Side-chain variants of a minibinder against a Stage 0 sporulation protein A homolog

A valine on a helix lined with glutamates marked the binding site on the target, a Stage 0 sporulation protein A homolog from Clostridiaceae. A second helix and neighboring strands and loops completed the surface addressed by a 72-residue helical minibinder. All structures and effects on binding were computed, and none was tested experimentally.

Target sequence: MNDTQKNILVVDDSASIRTFIRLILEDANYNVCEASNGEEGIEVYKKSGNIDLIITDIFMPRKSGLELVVELREEYKDINIIVFSDGGKNNFSNELGICEALGATYFIKKELINDELIKLVNKVFVK

Starting binder sequence: MSELERRYFRVGRKAMAAKSKGEVQSALREFREVHAEPGGVEALLSFLRNPRTEEQQSAAAALLILYLAASQ

In the starting model, binder helix 3 lay against that valine, target Val70, while helices 1 and 2 met the target helix bearing Asn94 to Leu102. Binder helix 4 touched both target helices. Each binder mutant was built on and compared with the baseline, the best design at that point.

Our model estimated that Tyr67→Glu diminished binding. On binder helix 4, the tyrosine had rested against target Val70, Arg73 and Glu74 and formed a hydrogen bond with Glu74. The mutant could not be placed reliably, so its contacts were unknown. Glutamate plausibly gave up the ring's packing surface and brought a negative charge toward an acidic partner.

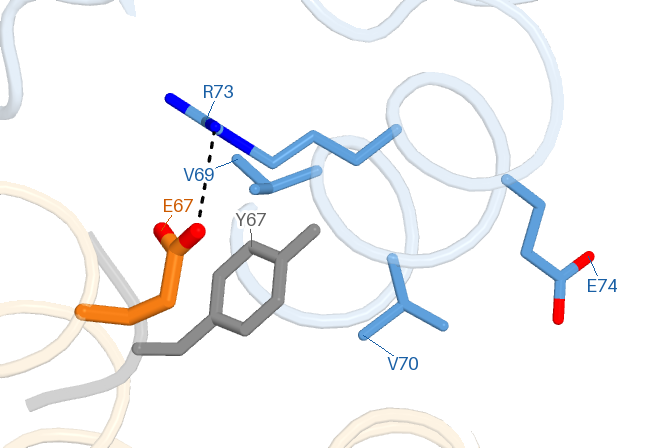
Binder Tyr67→Glu, with the old side chain in gray, the new one in orange, and target Val69, Val70, Arg73 and Glu74 in blue. The close-ups each come from a single predicted structure, whose polar contacts are dashed; only those that persist from model to model count as bonds in the text.

With Ala62→Ser/Gln72→Leu, the target was predicted to be held about as tightly as before. Serine, like alanine, only grazed target Ile98 from helix 4. The terminal leucine brushed target Arg73, where glutamine had lacked a lasting partner, and binder Met16 lost its contact with target Glu95. Neither new side chain appeared to bury enough surface to matter, and neither was kept.

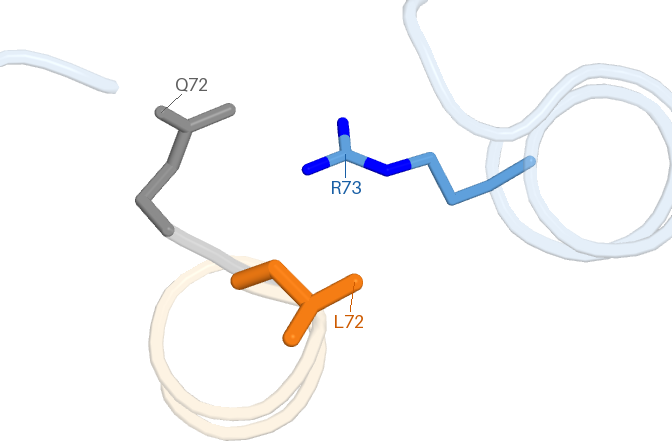
Binder Gln72→Leu beside target Arg73.

Predicted binding with Val24→Ile/Leu28→Trp held roughly steady. On helix 2, isoleucine met the same target residues as valine, namely Ile98, Ala101 and Leu102, and tryptophan made fuller contact with Leu102 than leucine had. Elsewhere, backbone hydrogen bonds to target Asn94 and packing on Phe59 appeared, while contacts with target Glu95 and Ile58 were lost. These changes may have offset one another, and the baseline stayed.

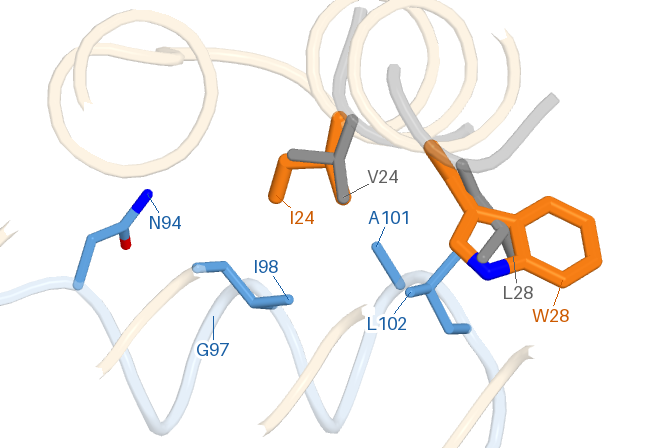
Binder Val24→Ile/Leu28→Trp facing target Asn94, Ile98, Ala101 and Leu102.

Grafting Leu45→Tyr/Ile65→Glu onto the baseline greatly loosened its modeled grip on the target. Binder Leu45, on helix 3, had lain against target Val70 and Glu71, and binder Ile65, on helix 4, against target Glu95, Ile98 and Cys99. No dependable bound arrangement emerged for the mutant. A carboxylate among nonpolar groups and beside another glutamate was a likely liability, but the pair did not separate the two effects.

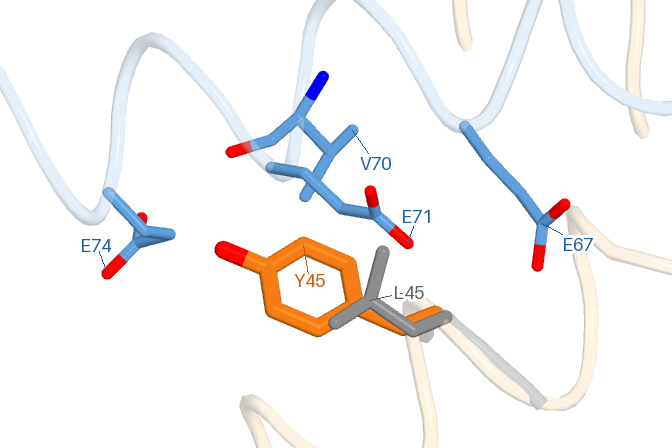
Binder Leu45→Tyr, laid onto the baseline pose, near target Glu67, Val70, Glu71 and Glu74.

The computed outcome of Ser58→Asn was no real change in binding. Neither side chain engaged the target consistently from this helix 4 position, which probably explained the tolerance. Binder Leu64 and Gln72 picked up contacts with target Val83 and Tyr106, respectively, and binder Ala61 left target Phe59. Serine was retained.

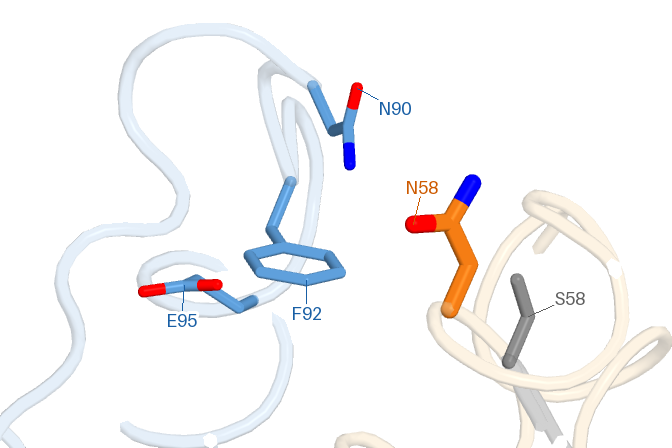
Binder Ser58→Asn with target Asn90, Phe92 and Glu95.

Our model estimated that Met16→Ala boosted binding. Methionine had extended from helix 1 onto target Asn94 and Glu95, whereas alanine scarcely reached Asn94. However, binder Ala15 and Ala18 gained backbone hydrogen bonds to that asparagine, suggesting that the shorter side chain let the main chain settle closer. Binder Leu68 also gained target Ile81, while binder Leu64 lost target Ile58. This mutant became the baseline.

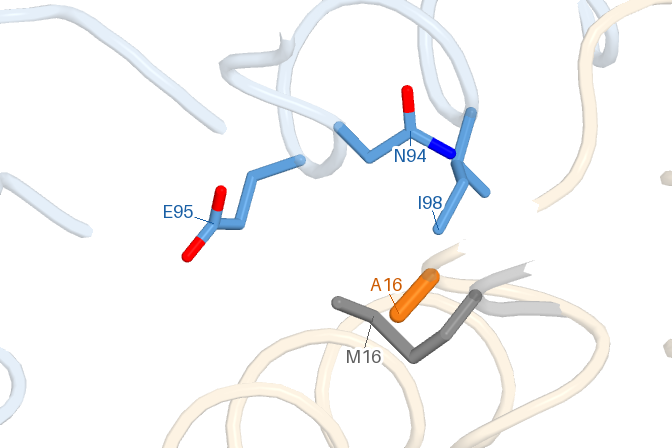
Binder Met16→Ala opposite target Asn94, Glu95 and Ile98.

With Val24→Ala, the target was expected to be held more weakly. Valine had spanned target Ile98, Ala101 and Leu102, but alanine reached only Leu102. Together with the earlier tolerance of isoleucine in a double mutant, this suggested that the patch needed a side chain of at least valine's size to cover it.

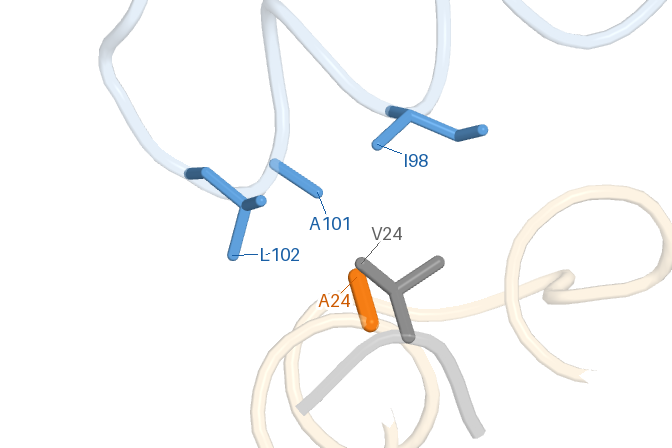
Binder Val24→Ala beside target Ile98, Ala101 and Leu102.

Predicted binding with Pro51→Leu improved greatly. Proline, in the loop after helix 3, had made no persistent contact, and leucine only skimmed target Phe59 and Leu66. Nearby, binder Arg49 gained a salt bridge to target Glu71, although it also approached the positive charge of target Lys63. The light direct contacts did not explain so large a gain; removing proline's backbone constraint may have let the end of the helix sit better. The mutation was carried forward.

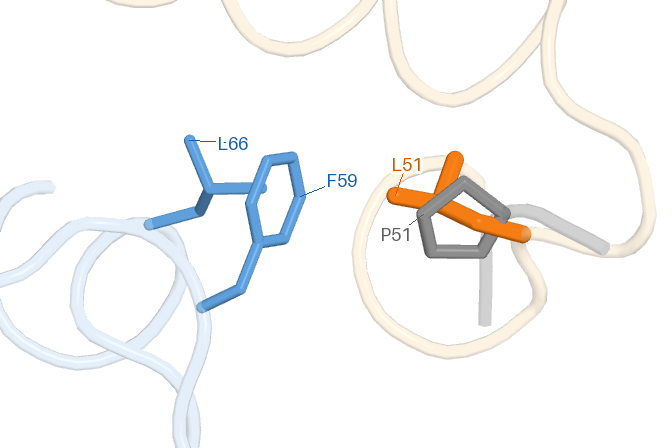
Binder Pro51→Leu near target Phe59 and Leu66.

Adding Leu45→Phe/Ala62→Glu to the baseline sharply loosened its computed grip. Phenylalanine kept leucine's contacts with target Val70 and Glu71, but the bridge from binder Arg49 to Glu71 disappeared. Unlike the small alanine, glutamate pressed against target Asn94, Glu95 and Ile98 and hydrogen-bonded to the backbone of the first two. It thereby sat close to the negative charge of target Glu95. Repulsion may have outweighed the new bonds, though either mutation could have contributed.

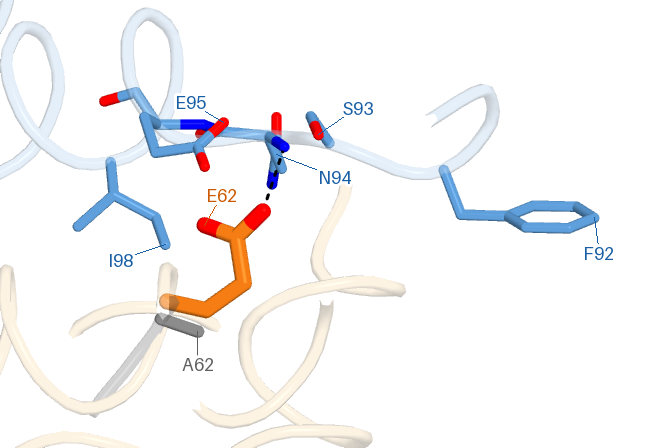
Binder Ala62→Glu with target Phe92, Ser93, Asn94, Glu95 and Ile98.

The modeled outcome of Leu45→Tyr alone was a loss of binding. Tyrosine still covered target Val70 and Glu71 and added a hydrogen bond to the Glu71 backbone. As in the phenylalanine-containing mutant, however, binder Arg49 no longer paired with that glutamate. An aromatic ring seemed to suit the local arrangement less well than leucine, even with an extra bond.

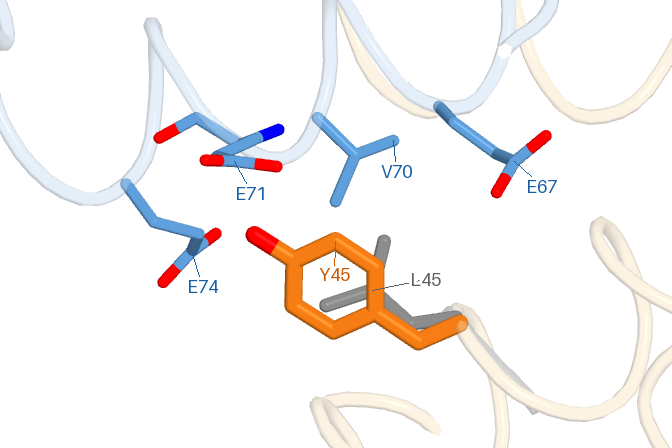
Binder Leu45→Tyr facing target Glu67, Val70, Glu71 and Glu74.

By our model's estimate, Val41→His diminished binding. Valine on helix 3 had leaned on target Glu74, and histidine reached both Glu74 and Val70. The contacts alone did not account for the decline. One possibility was that partly burying the polar ring cost interactions with water that no new hydrogen bond repaid.

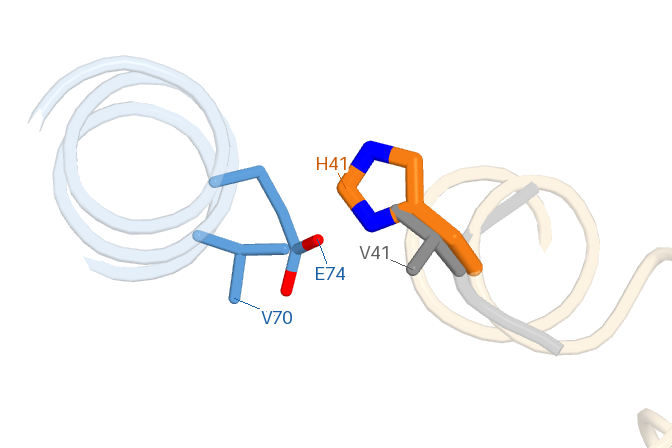
Binder Val41→His beside target Val70 and Glu74.

With Leu44→Phe/Ala61→Val, the target was predicted to be held more tightly. Phenylalanine on helix 3 rested on target Val70, as leucine had. On helix 4, alanine had met only target Glu95, whereas valine also reached Ile58 and Phe107. Binder Ile65 gained target Phe107 as well, and binder Leu48 added packing on target Val70. Better filling of nonpolar space was a reasonable explanation, although neither mutation was tested alone. Both entered the baseline.

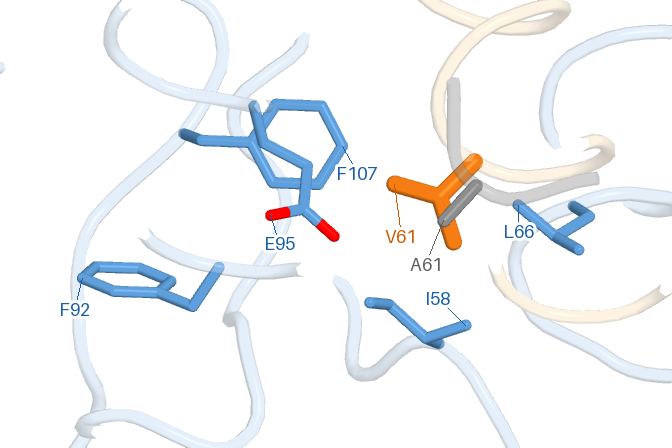
Binder Ala61→Val among target Ile58, Leu66, Phe92, Glu95 and Phe107.

Computed binding with Leu48→Phe worsened severely. From helix 3, leucine had contacted both target Leu66 and Val70, but phenylalanine kept only Leu66. Binder Leu45 shifted from target Glu71 to Glu67, and binder Arg49 lost its bridge to Glu71. The rigid ring apparently disturbed the fit between the two helices, indicating that shape mattered here as well as hydrophobicity.

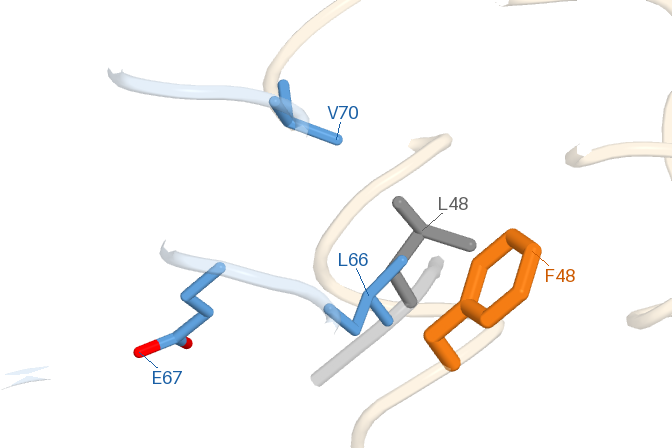
Binder Leu48→Phe opposite target Leu66, Glu67 and Val70.

Grafting Leu48→Lys/Arg49→Phe onto the baseline greatly weakened its predicted grip. Lysine gave up leucine's packing on target Leu66 and Val70 and merely brushed Glu67. Phenylalanine found no stable partner, whereas arginine had formed salt bridges with target Glu67 and Glu71. The pair thus placed a charge at a nonpolar patch and removed one from an acidic patch. Both mismatches probably hurt, but their shares were unresolved.

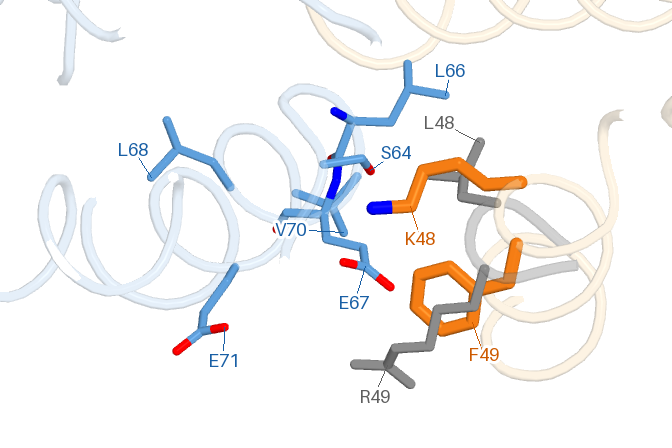
Binder Leu48→Lys/Arg49→Phe along target Leu66, Glu67, Val70 and Glu71.

The expected outcome of Leu45→Thr was a loss of binding. The shorter, more polar threonine hardly reached target Val70 and no longer met Glu71, and the bridge from binder Arg49 to that glutamate was again absent. Since both threonine and tyrosine fell short, leucine appeared to offer a suitable reach while leaving the nearby arginine well placed.

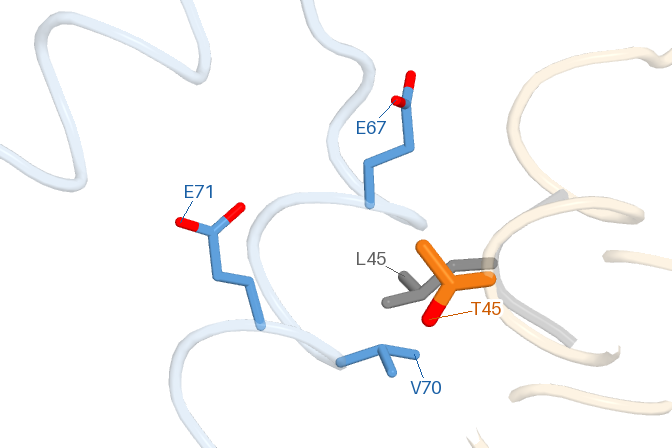
Binder Leu45→Thr near target Glu67, Val70 and Glu71.

Our model estimated that Leu48→Ser/Leu68→Tyr greatly diminished binding. Serine retained target Leu66 but lost Val70. On helix 4, binder Leu68 had nestled against target Ile81 and Tyr106; tyrosine instead met Arg73 and Ile81 and hydrogen-bonded to the Ile81 backbone. Binder Ile65 also lost target Tyr106. Reduced nonpolar packing at either mutated position could have outweighed the added bond.

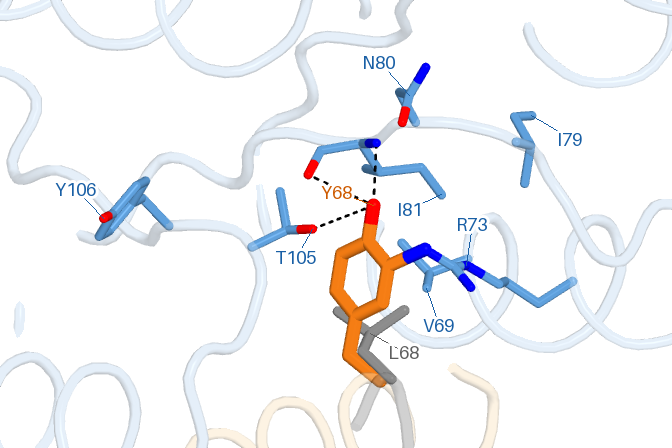
Binder Leu68→Tyr among target Val69, Arg73, Ile81 and Tyr106.

With Ala18→Thr, the target was predicted to be held about equally tightly. In the loop between helices 1 and 2, both residues made only glancing contact with target Asn94, so the added hydroxyl seemed to have little to engage. Binder Val24 lost its contact with target Ile98 without an evident penalty. The baseline was left unchanged.

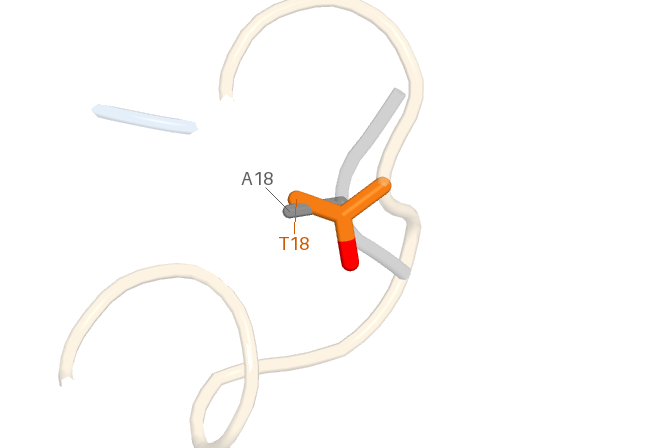
Binder Ala18→Thr, with no target residue close enough to be drawn.

The best design overall carried Met16→Ala/Leu44→Phe/Pro51→Leu/Ala61→Val. It was predicted to bind far better than the starting design, and its interface was modeled with confidence.

Final binder sequence: MSELERRYFRVGRKAAAAKSKGEVQSALREFREVHAEPGGVEAFLSFLRNLRTEEQQSAAVALLILYLAASQ

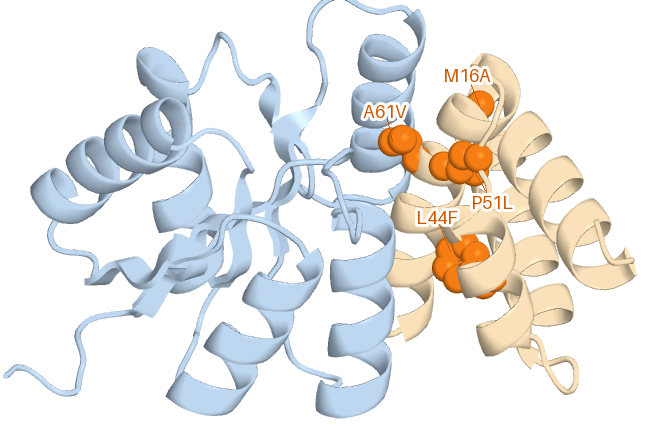
The whole final complex, with the target in pale blue, the binder in pale orange and the side chains that differ from the start as orange spheres.

Taken together, the predictions favored a closely fitted nonpolar face on binder helices 3 and 4. Binder Phe44, Leu45, Leu48 and Tyr67 surrounded target Val70, with leucine preferred at positions 45 and 48 and valine preferred to histidine at 41. On helix 4, the aliphatic Val61, Leu64, Ile65 and Leu68 covered a surface that included target Ile58, Val69, Ile81, Ile98, Tyr106 and Phe107. Binder Phe44 and Val61 were supported only as a pair. At the polar rim, the favored design set binder Arg49 against target Glu67 and Glu71, and binder Tyr67 against target Glu74.

Around this core, the predictions favored a small residue at binder position 16, where the backbone could meet target Asn94, a branched nonpolar residue at 24, and leucine over proline at 51. Binder positions 18, 58 and 72 tolerated the replacements tried. The changes to avoid were shrinking position 24, placing aromatic rings or short polar side chains at 45 or 48, and introducing glutamate at 67. Double mutants also cautioned against glutamate at 62 or 65, lysine at 48, tyrosine at 68 and removal of the arginine at 49. An added hydrogen bond was generally a poor predicted trade for well-matched shape and charge.